Engineer: The target is a DUF5348 domain-containing protein from Bacillaceae, and the binder is a nanobody.
Target sequence: MGDLLSLLTEYRHRQVVVNFYEEDELVARDGFFFDGIERSDGLLSFIKDGRIRWSIRLDDYPSYEIVHDFPRRYRFYGQHRAVELYFPS
Starting binder: QVKLEESGGGLVQAGGSLRLSCAASERASRILAMAWFRQAPGAEREFVAVIYTIDGFTYYADSVKGRFTISRDNAKVTVYLQMNNLKREDTAVYFCAVEKAVRRNGLLKLPLYWGQGTQVTVSS

Backbone model:
Amino acid sequence: MGDLLSLLTEYRHRQVVVNFYEEDELVARDGFFFDGIERSDGLLSFIKDGRIRWSIRLDDYPSYEIVHDFPRRYRFYGQHRAVELYFPS
Amino acid sequence: QVKLEESGGGLVQAGGSLRLSCAASERASRILAMAWFRQAPGAEREFVAVIYTIDGFTYYADSVKGRFTISRDNAKVTVYLQMNNLKREDTAVYFCAVEKAVRRNGLLKLPLYWGQGTQVTVSS
Repeated sequence: MGDLLSLLTEYRHRQVVVNFYEEDELVARDGFFFDGIERSDGLLSFIKDGRIRWSIRLDDYPSYEIVHDFPRRYRFYGQHRAVELYFPS
Repeated sequence: QVKLEESGGGLVQAGGSLRLSCAASERASRILAMAWFRQAPGAEREFVAVIYTIDGFTYYADSVKGRFTISRDNAKVTVYLQMNNLKREDTAVYFCAVEKAVRRNGLLKLPLYWGQGTQVTVSS
């Protein structure tokens, strides 16, 4: 997880696209900019202007993957859900 | 589980165009994304383009932006790659891939399923 935080922090000030998967469907997409990342109280939080813009509860996603075949993509896997972070630029 | 058949590869002069097609089997339900990858001799396979089925959102590798266009046909479960202004560096075997949600070890996973590949050769 620490190596992942370091990797994701390198994308500061760039847009991230978040894809939300439930069961066998892509159910939502979000997009935002961030200037920091924090890990606290079981949350991985993306910070913009001193406020949490987006967060993920790590207990809900016990596995993660740095996606080898899709560059600039990072996935979190849960029992019925998955979340993908993609950095288009 | 998913059978993929690529077509449209061949030999073309630099600056030319080719259109690749990939048909998925009729039983390929729950496909989340369809993609193209390529592998040049002696290189690792690399991402080219992806299209998401739910909303048609697309992403491209930097090396092909502006020259290649990925598209799909909902009715046939078919993905296309239009390749324009081809360069010698585009010479590779091109693979179709689909992304499908599965459950493994109690977790939701998003593996890729691969086609056999089609050769694209760009001559000077």
Everything we say about structure or binding comes from computed models of the complex and the scores of their interfaces, not from measurement.

Engineer: The first round combines K109R and L112A, both in CDR3. What happens?

Analyst: It is predicted to be neutral, so the starting design remains the running best. K109 hydrogen-bonds to target S63 and lies against Y77; R109 keeps only the Y77 contact. L112 sits against F70, which A112 hardly reaches. Y59 gains contact with P88, perhaps offsetting part of the loss.

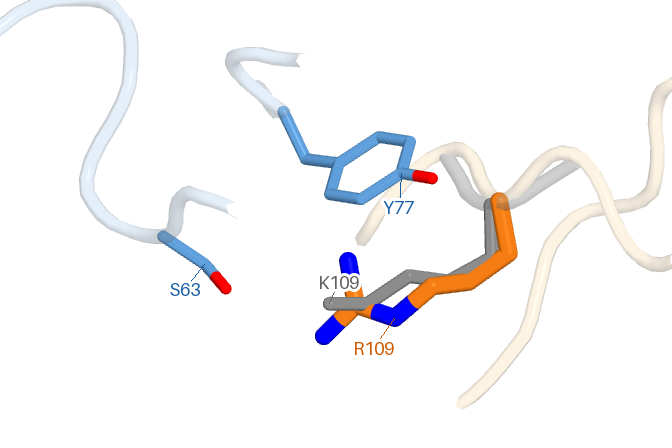
Close-up of K109R with target residues S63 and Y77; the old side chain is gray, the new one orange and the target blue. The close-ups each come from a single predicted structure, whose polar contacts are dashed; a bond that most other predictions lack is treated as absent in the text.

Engineer: Next, L32M in CDR1 with F57Y in CDR2?

Analyst: This pair ranks worse in the prediction and is dropped. M32 still touches target Y21 and E25 and adds D24, while Y57 stays against R29 as F57 did. Elsewhere, binder R103 loses its hydrogen bond to the backbone of Q79, but other contacts appear, so the contacts don't clearly explain the drop.

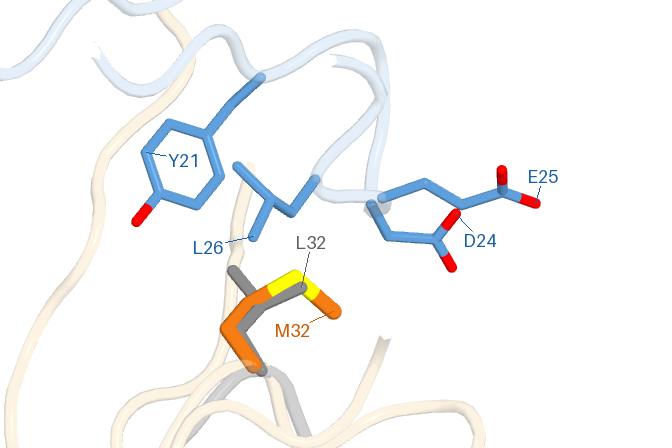
Close-up of L32M with target residues Y21, D24, E25 and L26.

Engineer: Now R30K in CDR1 and G106D in CDR3, again on the starting design?

Analyst: Predicted affinity rises, and both substitutions carry forward. R30 forms a salt bridge with target D24; in this model K30 touches D24 without one. D106 brushes G78 and Q79, little more than G106 did with Q79. Those contacts don't account for the gain, and the pair leaves the credit unassigned.

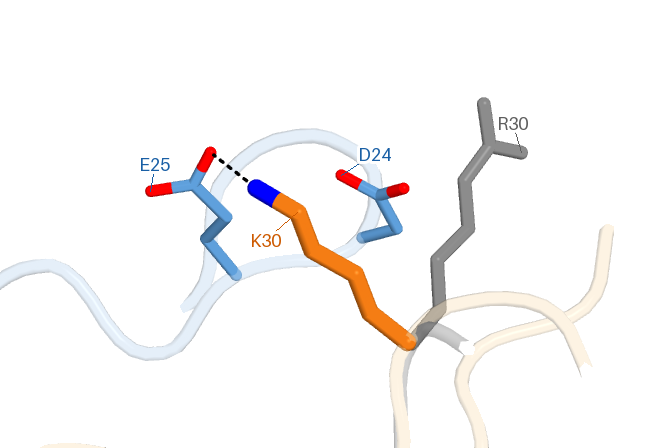
Close-up of R30K with target residues D24 and E25.

Engineer: With K30 and D106 in place, what about I54R and T58A in CDR2, plus D106G?

Analyst: The trio comes out ahead in the prediction and becomes the running best, so position 106 is glycine again. I54 offers only a nonpolar contact with target L26. R54 keeps that, adds a hydrogen bond to L26's backbone and forms a salt bridge with E25. Residue 58 has no lasting target contact either way. The new polar links at 54 may help, but the round doesn't isolate them.

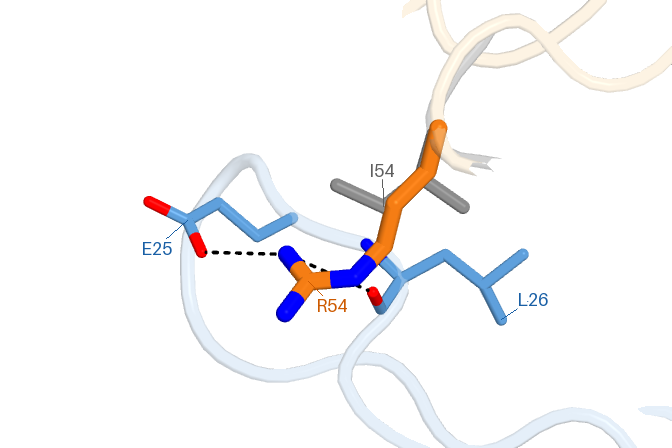
Close-up of I54R with target residues E25 and L26.

Engineer: Next come Y52N in CDR2 and E99D and L108K in CDR3?

Analyst: Predicted affinity falls sharply, and the running best stays. Y52 hydrogen-bonds to target N19 and R73 and covers L26; E99 pairs with R75; L108 lies against E23, H80 and R81. The model cannot place the variant reliably, so its new contacts are unreadable. One plausible burden is K108, which brings positive charge near R81.

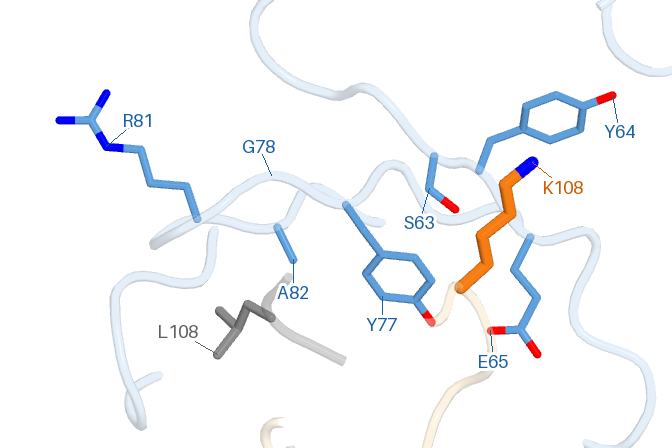
Close-up of L108K, laid onto the earlier design's pose, with target residues S63, Y64, E65, Y77, G78, R81 and A82.

Engineer: And R103H with L107V, both in CDR3?

Analyst: The combination is expected to reduce affinity, so neither is kept. R103 holds a salt bridge with target E23; H103 has hydrogen bonds to D24 and to E23's backbone instead. L107 covers P62 and G78, whereas V107 shifts to Y77. Y52 also loses its hydrogen bond to R73. The smaller valine may fill the P62 side less well, though the pair can't be separated.

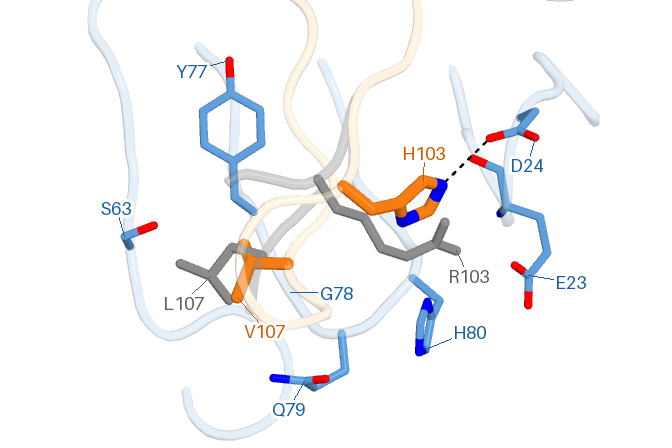
Close-up of R103H and L107V with target residues E23, D24, S63, Y77, G78, Q79 and H80.

Engineer: What do K30E and A35S in CDR1 do alongside L107S in CDR3?

Analyst: They rank far worse in the prediction, and the running best is unchanged. K30 now pairs with target D24, but E30 makes no lasting contact, as expected when two negative charges meet. S35 stays against F70. S107 loses P62 and only grazes Y77 and G78. The charge reversal is a likely contributor, not a proven sole cause.

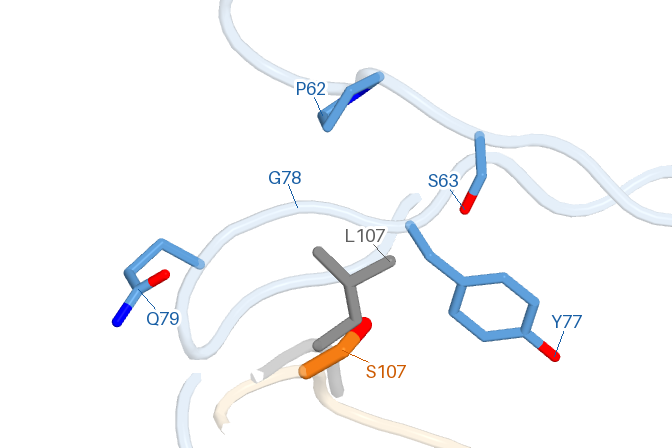
Close-up of L107S with target residues P62, S63, Y77, G78 and Q79.

Engineer: Then Y59H in CDR2, with G106T and L110F in CDR3?

Analyst: This is predicted to be strongly deleterious, and none of it is retained. The whole binder shifts on the target. H59 gains contacts with R72, Y86 and P88, T106 reaches H80, and F110 keeps Y21, R75 and Y77 but loses the backbone hydrogen bond to R75. K30 also leaves D24. The larger side chains at 106 and 110 may force the shift; the round can't say which matters.

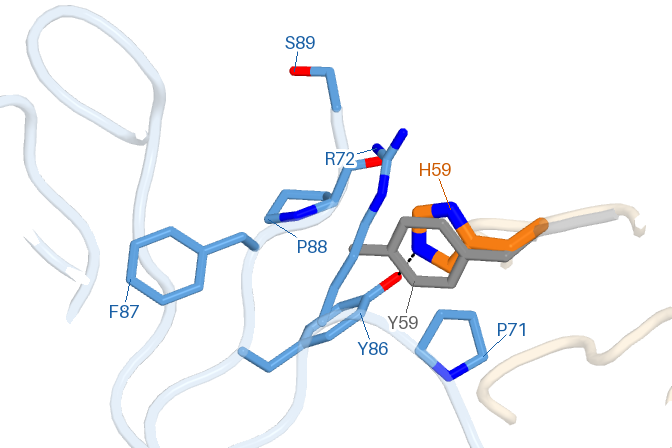
Close-up of Y59H, with the old binder laid onto the new pose, and target residues P71, R72, Y86, F87, P88 and S89.

Engineer: How about L107K, K109W and L110D, all in CDR3?

Analyst: Predicted affinity drops by a large margin, so the running best stands. The original residues touch target P62 and G78 from 107, S63 and Y77 from 109, and Y21, R75 and Y77 from 110. No reliable placement emerges for the variant. Charged groups at 107 and 110, where leucines meet largely nonpolar surface, are a reasonable suspect.

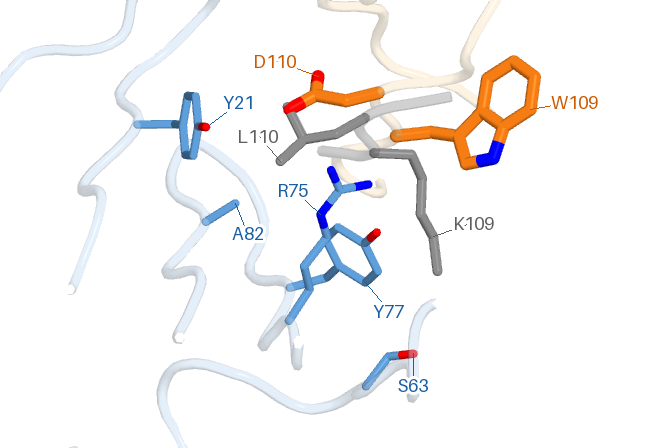
Close-up of L110D and K109W, laid onto the earlier design's pose, with target residues Y21, S63, R75, Y77 and A82.

Engineer: Now L110I in CDR3, by itself?

Analyst: It is predicted to be beneficial, and I110 joins the running best. Isoleucine keeps contact with target Y21 and R75 and the backbone hydrogen bond to R75, but gives up Y77. Around it, Y59 gains a hydrogen bond to R73, and E99 gains F70 and a salt bridge with R73. The likely benefit is indirect: a similar nonpolar side chain that accompanies better contacts nearby.

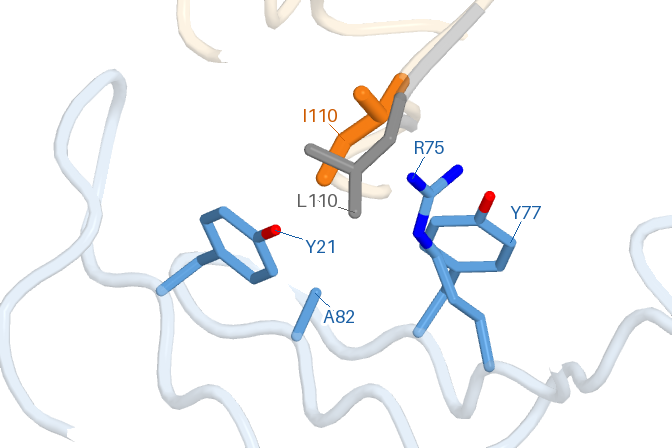
Close-up of L110I with target residues Y21, R75, Y77 and A82.

Engineer: On that design, A35L in CDR1?

Analyst: It falls far behind in the prediction and is not adopted. Both A35 and L35 touch target F70, so nonpolar contact there isn't lost. However, F47 leaves P71, Y59 loses its hydrogen bond to R73, and E99 loses F70. The extra bulk probably crowds the neighbors.

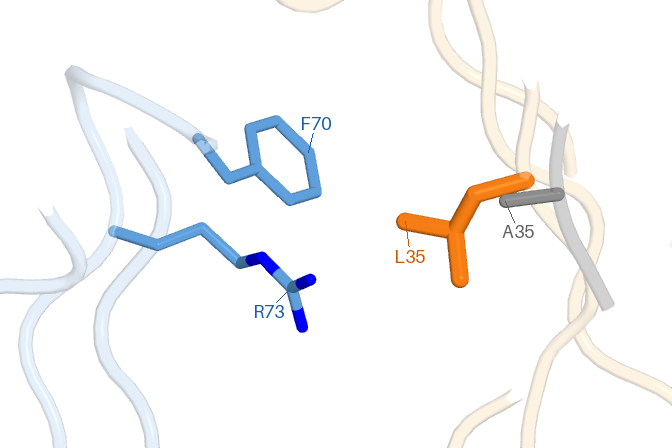
Close-up of A35L with target residues F70 and R73.

Engineer: E99V in CDR3, also alone?

Analyst: A large fall in predicted affinity follows, leaving the running best as it was. E99 forms salt bridges with target R73 and R75 and touches F70, despite sitting near the like-charged E84. V99 just grazes F70. Losing the negative charge opposite two arginines is the simplest explanation.

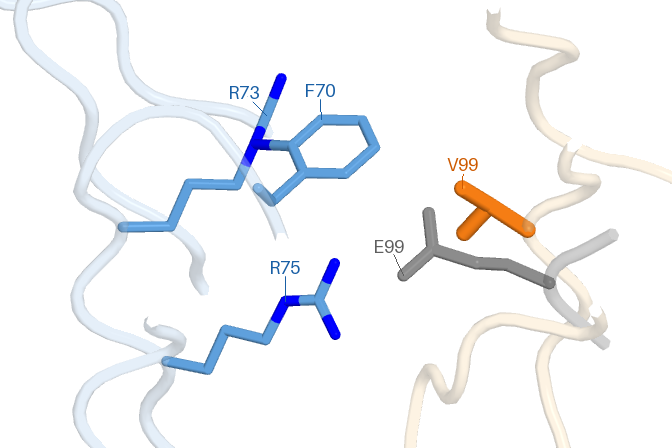
Close-up of E99V with target residues F70, R73 and R75.

Engineer: What about L112K, again in CDR3?

Analyst: This substitution is expected to reduce affinity greatly, so L112 stays. L112 lies against target D69 and F70. K112 gains a salt bridge with D69 but sits near positively charged R73, and A35 and F37 both lose F70. The new charge pair evidently doesn't compensate in the model for a disturbed nonpolar patch.

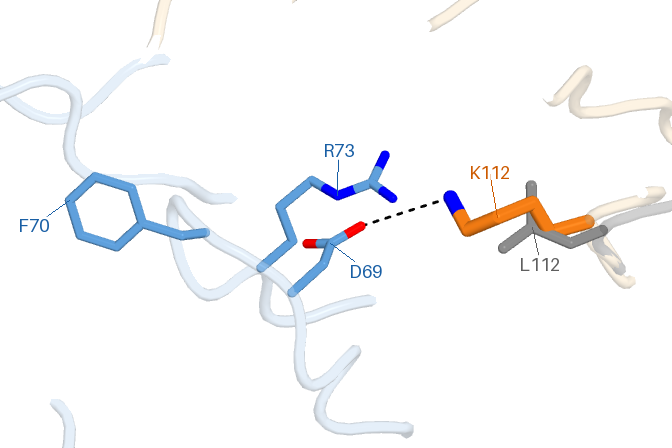
Close-up of L112K with target residues D69, F70 and R73.

Engineer: Next, E99D, R103Y and L107F, three CDR3 substitutions?

Analyst: Together they rank far worse in the prediction and are discarded. D99 keeps the salt bridges with target R73 and R75 but loses F70. Y103 trades hydrogen bonds to H80 and Q79's backbone for one to D24's backbone, and F107 adds Q79 to P62 and G78. A35, F37 and F47 lose contacts too. Extra bulk at 107 may contribute, but the cause stays unresolved.

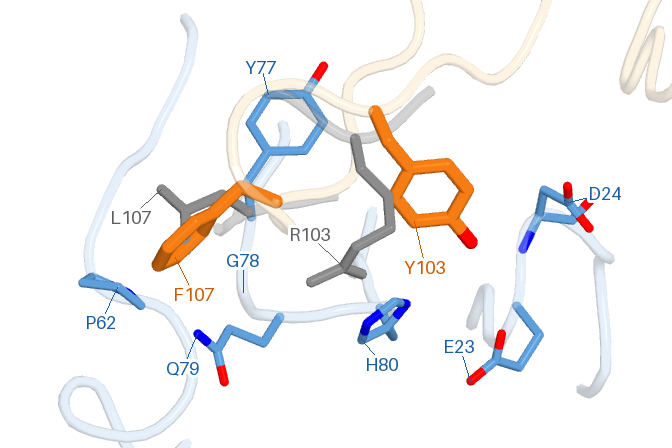
Close-up of L107F and R103Y with target residues E23, D24, P62, Y77, G78, Q79 and H80.

Engineer: Y52W in CDR2, with L107V and K109E in CDR3?

Analyst: Predicted to be heavily deleterious, the set leaves the running best untouched. Y52 hydrogen-bonds to target N19, R73 and E84; L107 covers P62 and G78; K109 bonds to S63. The variant has no trustworthy placement to compare. Tryptophan lacks tyrosine's hydroxyl, so some of those hydrogen bonds may be lost.

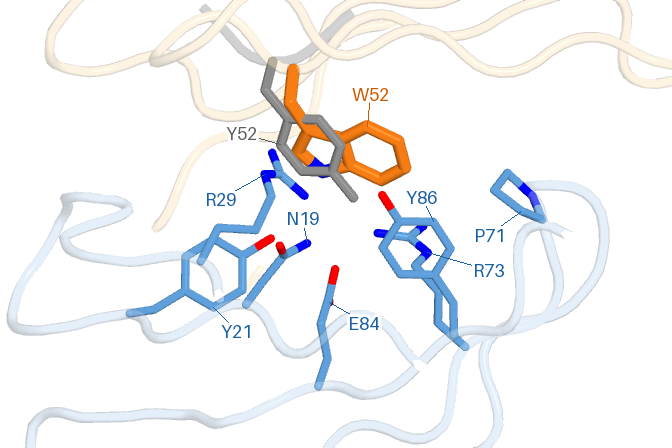
Close-up of Y52W with target residues N19, Y21, R29, P71, R73, E84 and Y86.

Engineer: V50T in CDR2 and L112V in CDR3?

Analyst: The pair lands far behind in the prediction, so both original residues remain. V50 sits against target F70, which T50 only skims. V112 keeps F70 but loses D69, though W114 picks up D69. A more polar, less snug surface around F70 is a plausible reason, shared between the two.

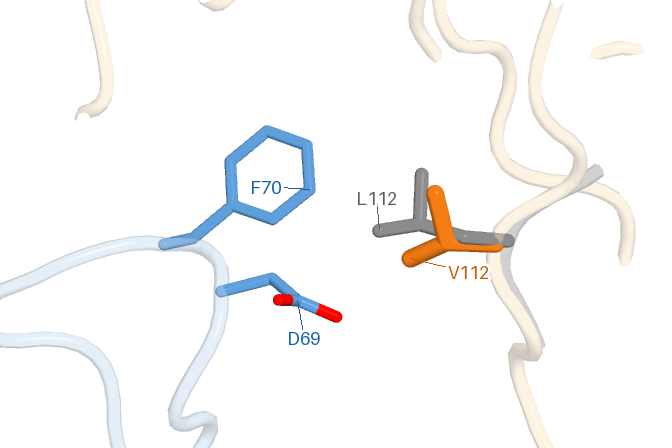
Close-up of L112V with target residues D69 and F70.

Engineer: L108Q in CDR3, alone?

Analyst: Predicted affinity falls a long way, and L108 is kept. Q108 retains the backbone-to-backbone hydrogen bond with target G78 and contact with H80 and R81, even adding a hydrogen bond to R81's backbone. It loses E23, and K30 loses its salt bridge with D24. A polar side chain seems a poor swap for leucine here, although the contacts alone hardly explain so large a drop.

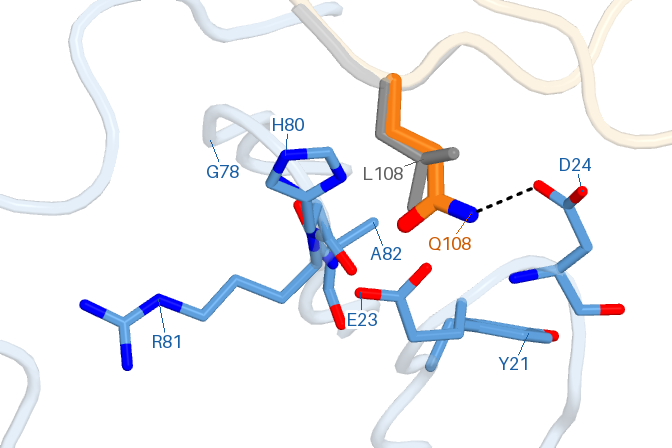
Close-up of L108Q with target residues Y21, E23, D24, G78, H80, R81 and A82.

Engineer: Y59R in CDR2 with L107I in CDR3?

Analyst: It ranks much worse in the prediction and goes no further. Y59 hydrogen-bonds to target R73 and lies against Y86, while L107 covers P62 and G78. The variant can't be placed with confidence. R59 would put positive charge near R73, a likely source of repulsion, but I107 changes at the same time.

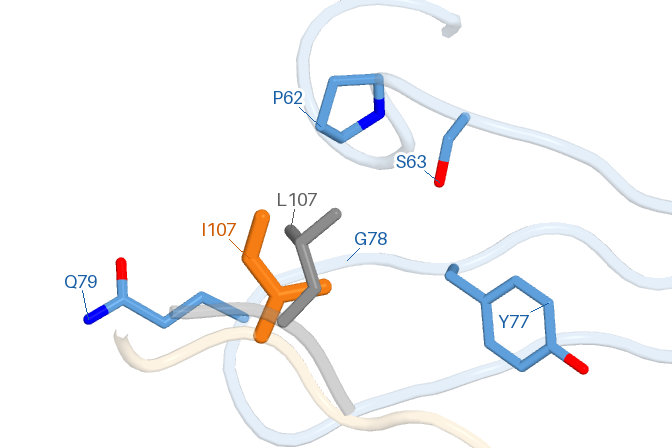
Close-up of L107I with target residues P62, S63, Y77, G78 and Q79.

Engineer: And L32S in CDR1, V50I in CDR2 and E99P in CDR3?

Analyst: The trio is expected to weaken binding severely, so the running best holds. S32 swaps target Y21 and E25 for L26, I50 leaves F70, and P99 has no lasting contact where E99 paired with R73 and R75. K30 and Y52 also lose polar links. Removing the charge at 99 fits the damage, though the other two changes may add to it.

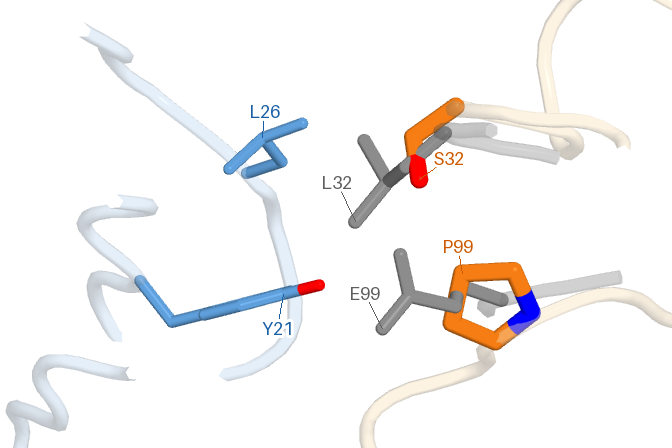
Close-up of L32S and E99P, with the old binder laid onto the new pose, and target residues Y21 and L26.

Engineer: Which design finishes on top, and what does it contain?

Analyst: The overall best is the one that gained L110I. It carries R30K, I54R, T58A and L110I relative to the start, and its predicted affinity is far higher. In its final model, R54 hydrogen-bonds to the backbones of target L26 and V27 rather than pairing with E25.
Final binder: QVKLEESGGGLVQAGGSLRLSCAASERASKILAMAWFRQAPGAEREFVAVIYTRDGFAYYADSVKGRFTISRDNAKVTVYLQMNNLKREDTAVYFCAVEKAVRRNGLLKIPLYWGQGTQVTVSS

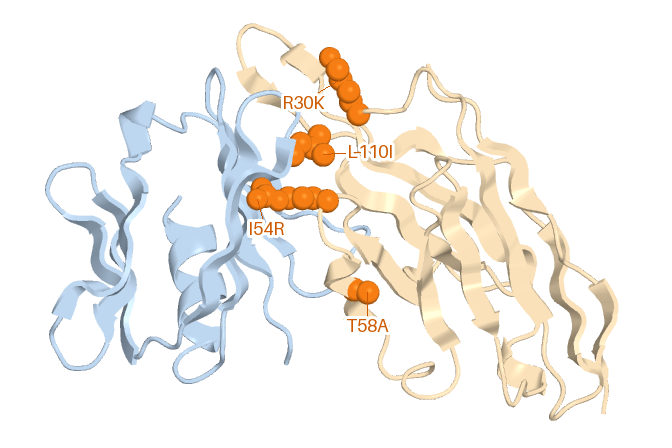
The whole final complex, with the target pale blue, the binder pale orange and the side chains that differ from the start shown as orange spheres.

Engineer: So what does this target want from a binder?

Analyst: The predictions favor a negative charge at 99, facing target R73 and R75. Glutamate is the safest choice: valine alone fails badly, and aspartate and proline appear only in losing combinations. At 30, a positive charge suits D24; lysine arrives in a winning pair, glutamate in a losing trio.

Around F70, they favor a compact nonpolar surface: alanine at 35, valine at 50 and leucine at 112. Leucine at 35 and lysine at 112 each fail alone. Alanine at 112 is neutral alongside K109R in the starting design, so that position may tolerate some trimming.

In CDR3, keep leucine at 108, where glutamine alone is costly, and isoleucine at 110, the one gain traced to a single substitution. Leucine at 107 also looks worth keeping, since every replacement sits in a losing combination, but none is tested alone. The same doubt covers tyrosines 52 and 59, which supply both aromatic surface and hydrogen bonds. Arginine at 54 is promising, though its benefit is never isolated.

Avoid positive charge near the target's arginines, added bulk at 35, and polar replacements for the leucines of CDR3.